Researcher: The target is a YolD-like family protein from Staphylococcus: MQHYPNNSKRFNQYIIDQNKITRPVLSDDQLAELNIRLHEALQYAQPVEVKFYNNGFVDSVRLTIYRIDAINYEIDGYVYNQQQRQKISIFDILDIVLLP

The starting design is a 93-residue minibinder: DEERLRRLETRFLFRMVRFYRRRKLSDEEIEKLKDIIKEAVEELKEILENSGRNPKEAYAKIRESLRKKLKELGFEDELELVFKYIIVLVLIQ

Co-folded model of the target and the binder:
Amino acid sequence: MQHYPNNSKRFNQYIIDQNKITRPVLSDDQLAELNIRLHEALQYAQPVEVKFYNNGFVDSVRLTIYRIDAINYEIDGYVYNQQQRQKISIFDILDIVLLP
Amino acid sequence: DEERLRRLETRFLFRMVRFYRRRKLSDEEIEKLKDIIKEAVEELKEILENSGRNPKEAYAKIRESLRKKLKELGFEDELELVFKYIIVLVLIQ
Repeated sequence: MQHYPNNSKRFNQYIIDQNKITRPVLSDDQLAELNIRLHEALQYAQPVEVKFYNNGFVDSVRLTIYRIDAINYEIDGYVYNQQQRQKISIFDILDIVLLP
Repeated sequence: DEERLRRLETRFLFRMVRFYRRRKLSDEEIEKLKDIIKEAVEELKEILENSGRNPKEAYAKIRESLRKKLKELGFEDELELVFKYIIVLVLIQ
């Protein structure tokens, strides 16, 4: 609504910056669960929803993961229903959920 | 076979992530380790392609070079993990 925030780009950026979080730290148990789910997703080419840290916010994307780049610590996937590839750093992954 | 190697790759990849977190490595330290690992993988692949040489001596040379680099960074205790990861990466490629 136009009455509440100043519509200038500077005010919008200020609100965004105030709501940023730091990268969450996963427990060893959470990392073990990611390992299992990533292996299953890759082995069966099963679509997943990946929850990940992105520049101060938690985002999610639906992917079919086709490759792990173990040198760069990244997953490579195709975005669901799009002809678009996406790379996500493993250090940014917070959760992987296998989709039916 | 290939499926078994992919499972090992995933397992050791997450062991590396856990090492980085437990030792609280900075992004800069992680990038240095990535470069060290990449160089070691390339060197080991080249040696294996030249199979007429003594691969056991080559493995030992690469392992010792890795040990010195890890010691300089303060991560000598993780030598076995990092070396096994390098071996897995070579076998997958």

Where do they meet?

Modeller: The binder's first helix lies across a largely hydrophobic target surface that includes Leu31, Leu34, Leu38, Tyr73, Ile90 and Phe91, with Asp28 at one edge. Its second and fourth helices reach the target's Ala70 to Tyr73 stretch. All structures and effects here come from calculation, not from experiment.

Researcher: With that design as the baseline, what does leucine in place of the binder's Arg7 do?

Modeller: Arg7, in the first helix, only grazes target His39. Predicted binding is essentially unchanged, so the baseline stays. Leucine settles against His39, apparently to little benefit.

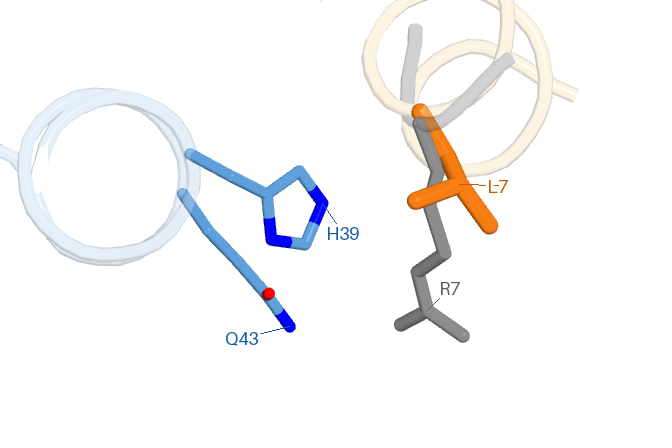
Leucine in place of Arg7 near target His39 and Gln43, with the old side chain gray, the new one orange and target residues blue. In every panel, a dashed line is a polar contact in that particular model; the text goes by what most predictions agree on, which may be fewer bonds.

Researcher: What about asparagine in place of Tyr85?

Modeller: This fourth-helix tyrosine hydrogen-bonds to the backbone of target Ala70 and rests against Tyr73. The calculation favors the mutation, and this candidate becomes the baseline. Asparagine just brushes target Tyr73, so the tyrosine's contacts seem dispensable, though their loss does not explain the gain.

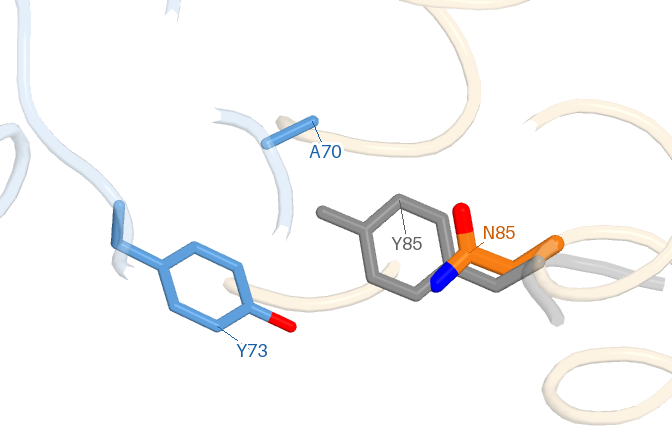
Asparagine in place of Tyr85, with target Ala70 and Tyr73.

Researcher: And valine in place of Phe14, together with tyrosine in place of Val17?

Modeller: Both sit midway along the first helix. Phe14 contacts target Leu34, Asn35, Leu38 and Ile90, while Val17 meets target Leu31, Tyr73 and Phe91. The pair is strongly disfavored and is dropped. No reliable binding arrangement emerges. Valine may leave a hollow and tyrosine may crowd its neighbors, but their effects cannot be separated.

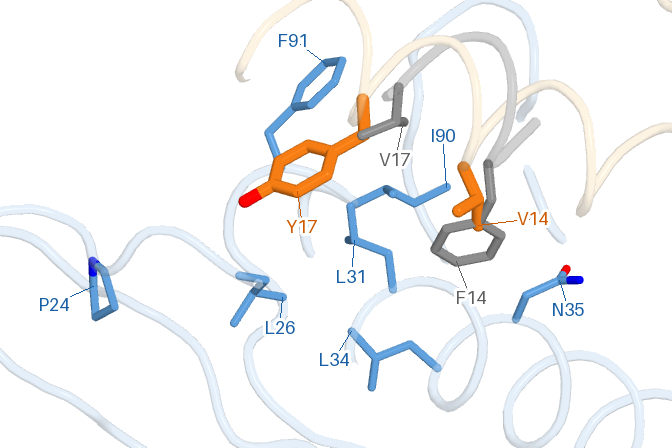
Valine in place of Phe14 and tyrosine in place of Val17, with target residues including Leu31, Leu34, Ile90 and Phe91.

Researcher: How does arginine in place of Lys34 fare?

Modeller: From the second helix, Lys34 leans on target Asn72 and Tyr73. Arginine is predicted to diminish binding, so lysine stays. The new side chain contacts target Ile71 instead, and binder Val17 loses touch with Tyr73. The charge is the same, so the broader head may be what disturbs the fit.

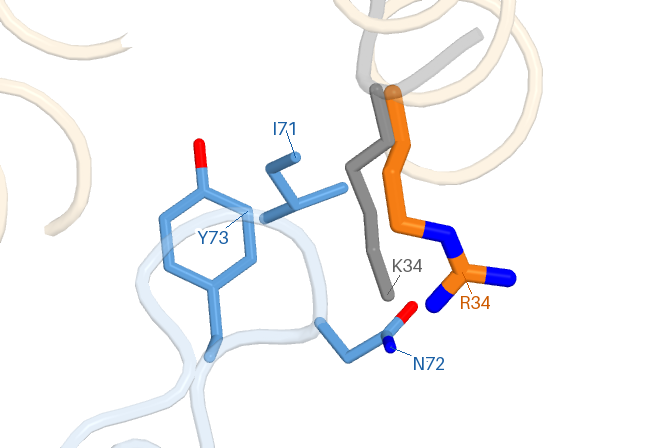
Arginine in place of Lys34, with target Ile71, Asn72 and Tyr73.

Researcher: What happens with phenylalanine in place of Tyr20?

Modeller: Tyr20, late in the first helix, lies against target Tyr73 and Phe91 and hydrogen-bonds to Tyr73. The calculation heavily disfavors this candidate, which is set aside without a dependable model of the complex. Only a hydroxyl is removed, suggesting that this position benefits from a polar tip.

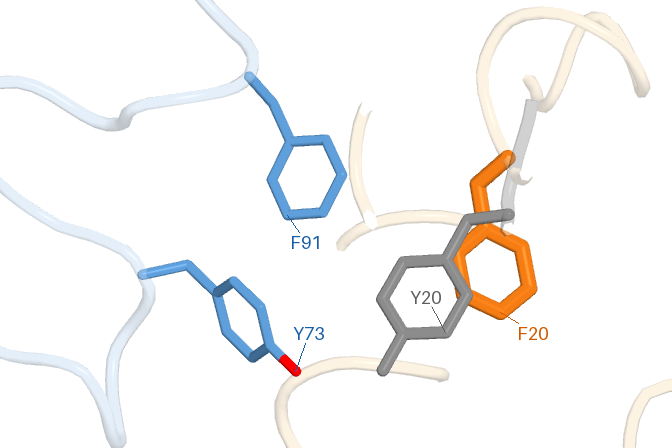
Phenylalanine in place of Tyr20, with target Tyr73 and Phe91.

Researcher: And serine in place of Glu3?

Modeller: Near the binder's amino terminus, Glu3 skims target His39 and Gln43. The calculation is indifferent, and the baseline holds. Serine makes no lasting target contact, consistent with a peripheral position.

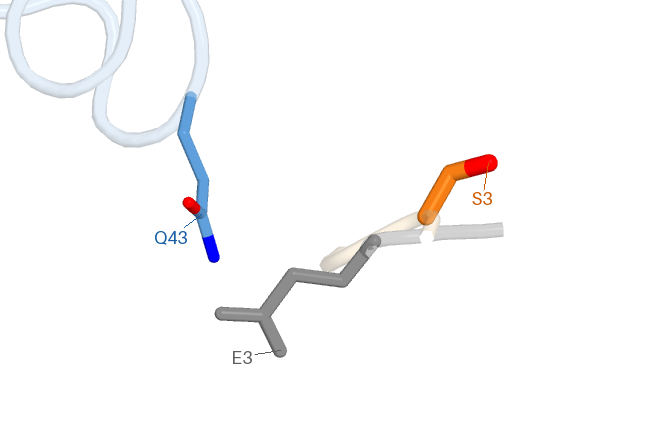
Serine in place of Glu3, with target Gln43.

Researcher: What about glutamine in place of Arg7 plus valine in place of Leu89?

Modeller: Arg7 hardly reaches target His39, whereas Leu89, in the fourth helix, covers target Ala70 and Ile71. Together the mutations are predicted to diminish binding sharply, and neither is kept. The binder cannot be placed with confidence. Since position 7 tolerates leucine, the shorter side chain at 89 is the likelier cause, though no candidate isolates it.

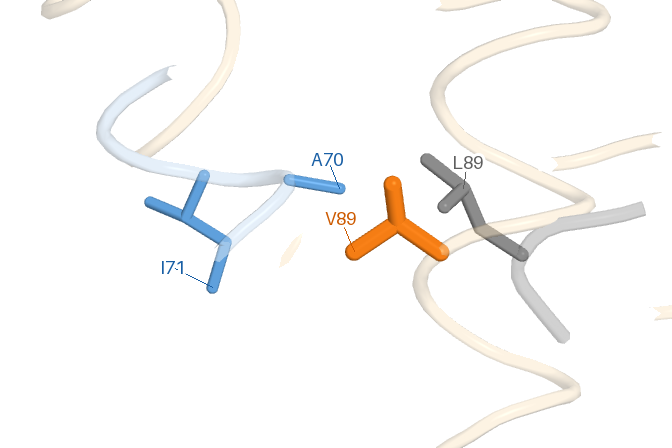
Valine in place of Leu89, with target Ala70 and Ile71.

Researcher: And leucine in place of Arg6 with glutamate in place of Phe14?

Modeller: Arg6, early in the first helix, lightly touches target His39 and Gln43. Phe14 nestles among target Leu34, Asn35, Leu38 and Ile90. This candidate is strongly disfavored and goes no further. It yields no trustworthy complex, plausibly because burying a carboxylate among hydrophobic side chains is costly. The mutation at 6 may also contribute.

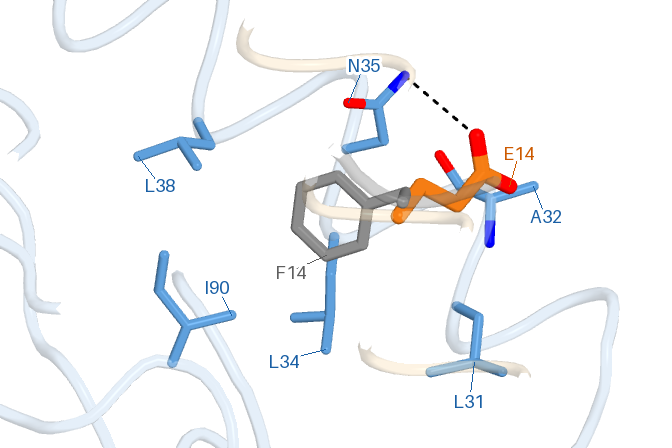
Glutamate in place of Phe14, with target residues including Leu34, Asn35, Leu38 and Ile90.

Researcher: How about leucine in place of Glu3 and tyrosine in place of Arg6?

Modeller: Both original residues make glancing contact with target His39 and Gln43. The calculation disfavors the pair, leaving the baseline as it is. Leucine rests on target Gln43, but tyrosine only brushes His39 and Leu42, and binder Thr10 loses its hydrogen bond to target Asn35. The added hydrophobic contact may be too little to compensate.

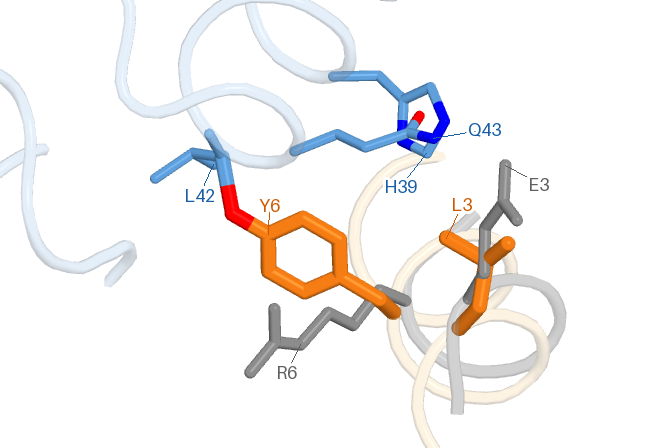
Leucine in place of Glu3 and tyrosine in place of Arg6, with target His39, Leu42 and Gln43.

Researcher: What does arginine in place of Tyr20 do?

Modeller: The tyrosine still has its hydrogen bond to target Tyr73 and its contacts with that ring and Phe91. Arginine is predicted to boost binding greatly and enters the baseline. It lies along target Phe91 and Arg23, despite the latter's like charge. Binder Thr10, Met16 and Val17 gain contacts with target Leu38, Phe91 and Ile90, respectively. A flexible chain with a polar end may let the helix seat better, outweighing the repulsion.

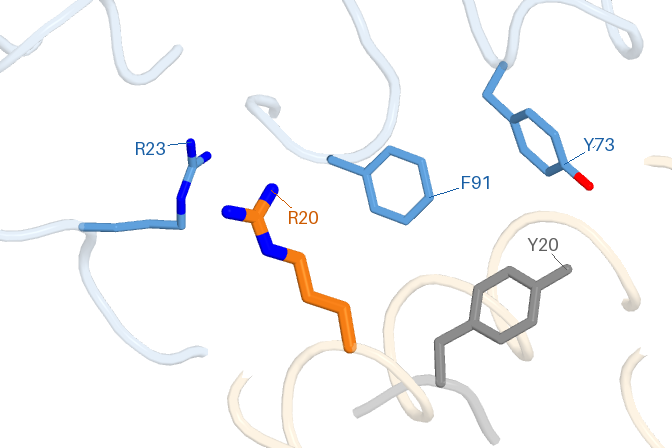
Arginine in place of Tyr20, with target Arg23, Tyr73 and Phe91.

Researcher: And aspartate in place of Glu46?

Modeller: Glu46, in the second helix, has no persistent contact with the target. The mutation is computed to be neutral and is not adopted. Aspartate keeps the charge and likewise stays off the interface.

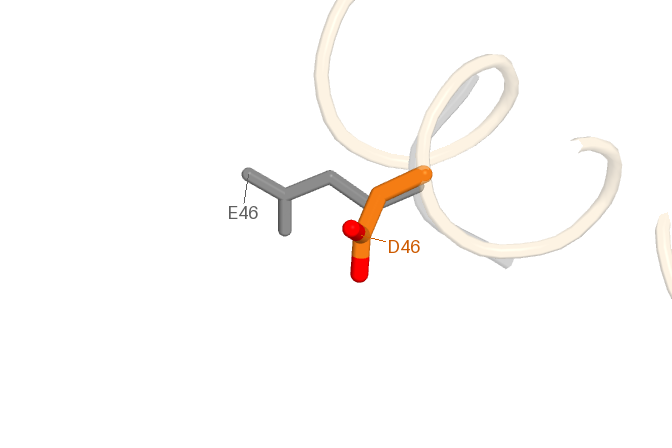
Aspartate in place of Glu46, with no target residue close enough to draw.

Researcher: What about isoleucine in place of Val82?

Modeller: This fourth-helix valine does not steadily engage the target. Predicted binding stays level, and valine remains. Isoleucine's extra carbon brings no new contact.

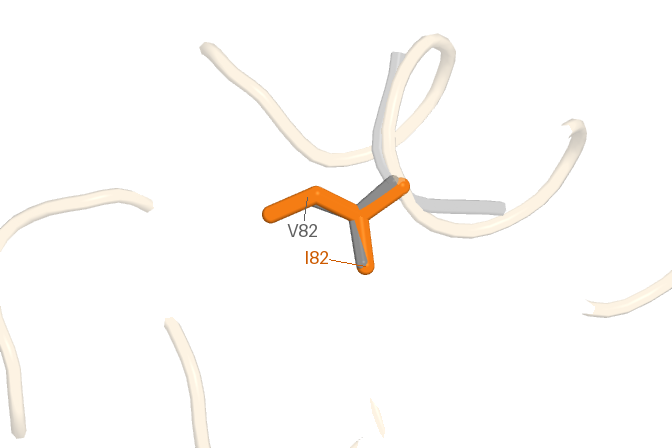
Isoleucine in place of Val82, with no target residue in drawing range.

Researcher: How do isoleucine in place of Thr10 and phenylalanine in place of Asn85 fare together?

Modeller: Thr10, in the first helix, hydrogen-bonds to target Asn35 and touches Leu38. In this baseline, Asn85 hydrogen-bonds to target Tyr73. The pair is favored by the calculation, and both are carried forward. Isoleucine fits against target Asn35, Leu38, His39 and Ile68, while phenylalanine finds no stable target contact. Broader hydrophobic packing at 10 could explain the gain, but neither mutation is assessed alone.

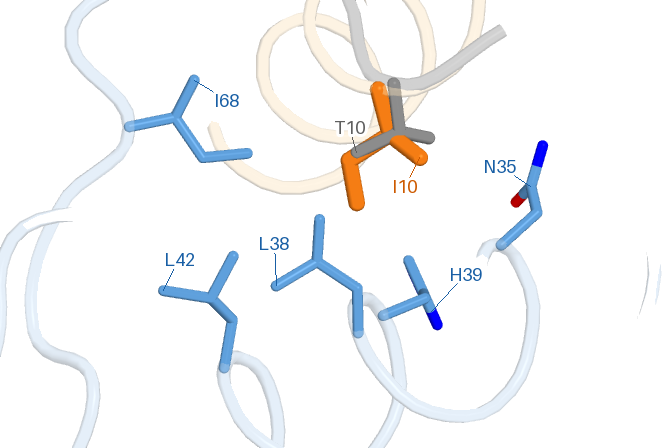
Isoleucine in place of Thr10, with target Asn35, Leu38, His39, Leu42 and Ile68.

Researcher: And alanine in place of Arg18?

Modeller: This first-helix arginine forms a salt bridge with target Asp28 and leans on Leu31. Alanine is predicted to diminish binding severely, so arginine stays. No convincing complex results, probably because a methyl group supplies neither the charge nor the reach.

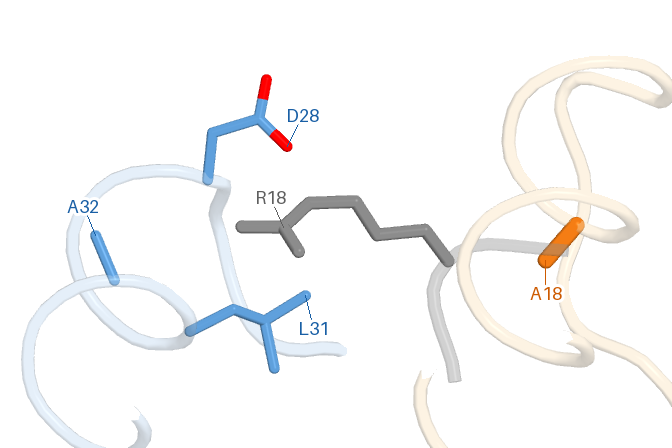
Alanine in place of Arg18, laid onto the baseline's pose, with target Asp28, Leu31 and Ala32.

Researcher: What about glutamate in place of Arg6 with glutamine in place of Arg21?

Modeller: Arg6 now rests on target Leu42. Arg21, near the first helix's end, touches target Val25, hydrogen-bonds to the Leu26 backbone and forms a salt bridge with Asp28. The calculation shows no real preference, so the baseline stands. Glutamate still meets Leu42, and glutamine keeps the Val25 contact and the backbone bond. Binder Arg22 picks up a salt bridge to Asp28, perhaps offsetting the lost one.

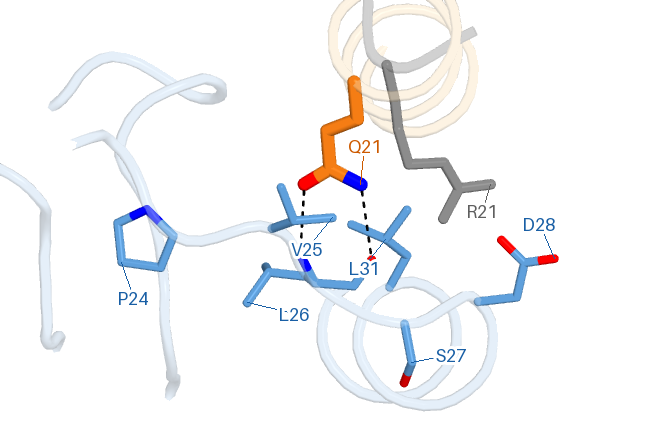
Glutamine in place of Arg21, with target residues including Val25, Leu26 and Asp28.

Researcher: And leucine in place of Arg21?

Modeller: The arginine has those same links to target Val25, Leu26 and Asp28. Leucine is strongly disfavored and is not retained. It touches Leu26, but its side chain cannot hydrogen-bond. Binder Arg22 again pairs with Asp28, so the contrast with glutamine points to the backbone bond as the important loss.

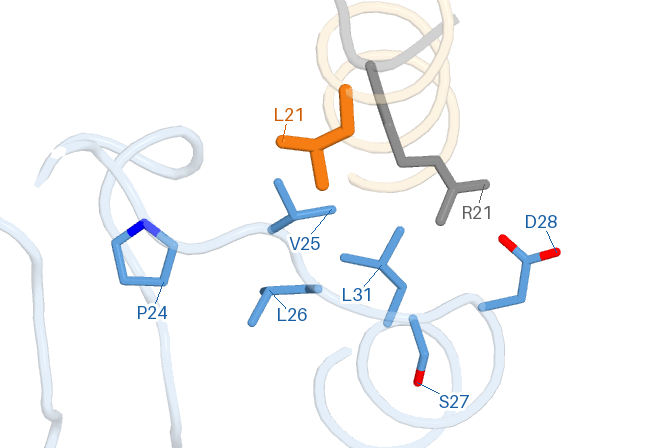
Leucine in place of Arg21, with target residues including Val25, Leu26 and Asp28.

Researcher: Which design comes out best overall?

Modeller: The one with isoleucine in place of Thr10, arginine in place of Tyr20 and phenylalanine in place of Tyr85. The calculation favors it strongly over the start, and its interface is confidently predicted. Its sequence is: DEERLRRLEIRFLFRMVRFRRRRKLSDEEIEKLKDIIKEAVEELKEILENSGRNPKEAYAKIRESLRKKLKELGFEDELELVFKFIIVLVLIQ

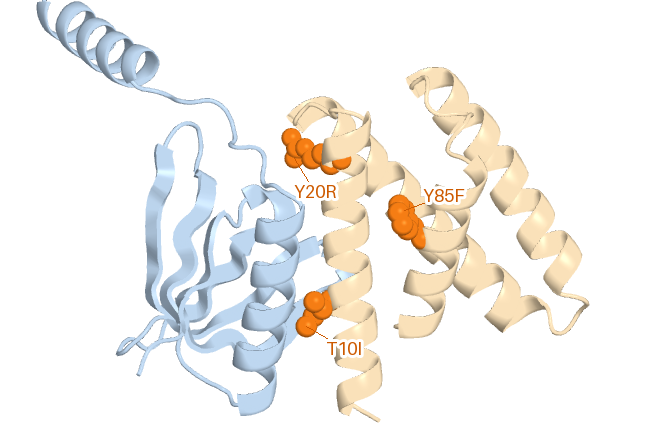
The final complex, with the target pale blue, the binder pale orange and side chains that differ from the start as orange spheres.

Researcher: So what does this target want from a binder?

Modeller: The predictions favor a hydrophobic helix face, with binder Ile10, Leu13, Phe14, Met16 and Val17 covering the target's Leu31, Leu34, Leu38, Ile68, Tyr73, Ile90 and Phe91. Binder Lys34 and Leu89 add support along the target's Ala70 to Tyr73 stretch.

Toward that helix's end, they favor long polar side chains: arginine at 18 for target Asp28, arginine at 20 alongside target Phe91, and a hydrogen-bonding residue at 21 for the target's Leu26 backbone.

They argue against nonpolar replacements at those three positions, and against arginine at 34. Less certainly, because the mutations come in pairs, they discourage shrinking or charging Phe14, enlarging Val17, shortening Leu89, and placing bulky hydrophobic residues at both 3 and 6.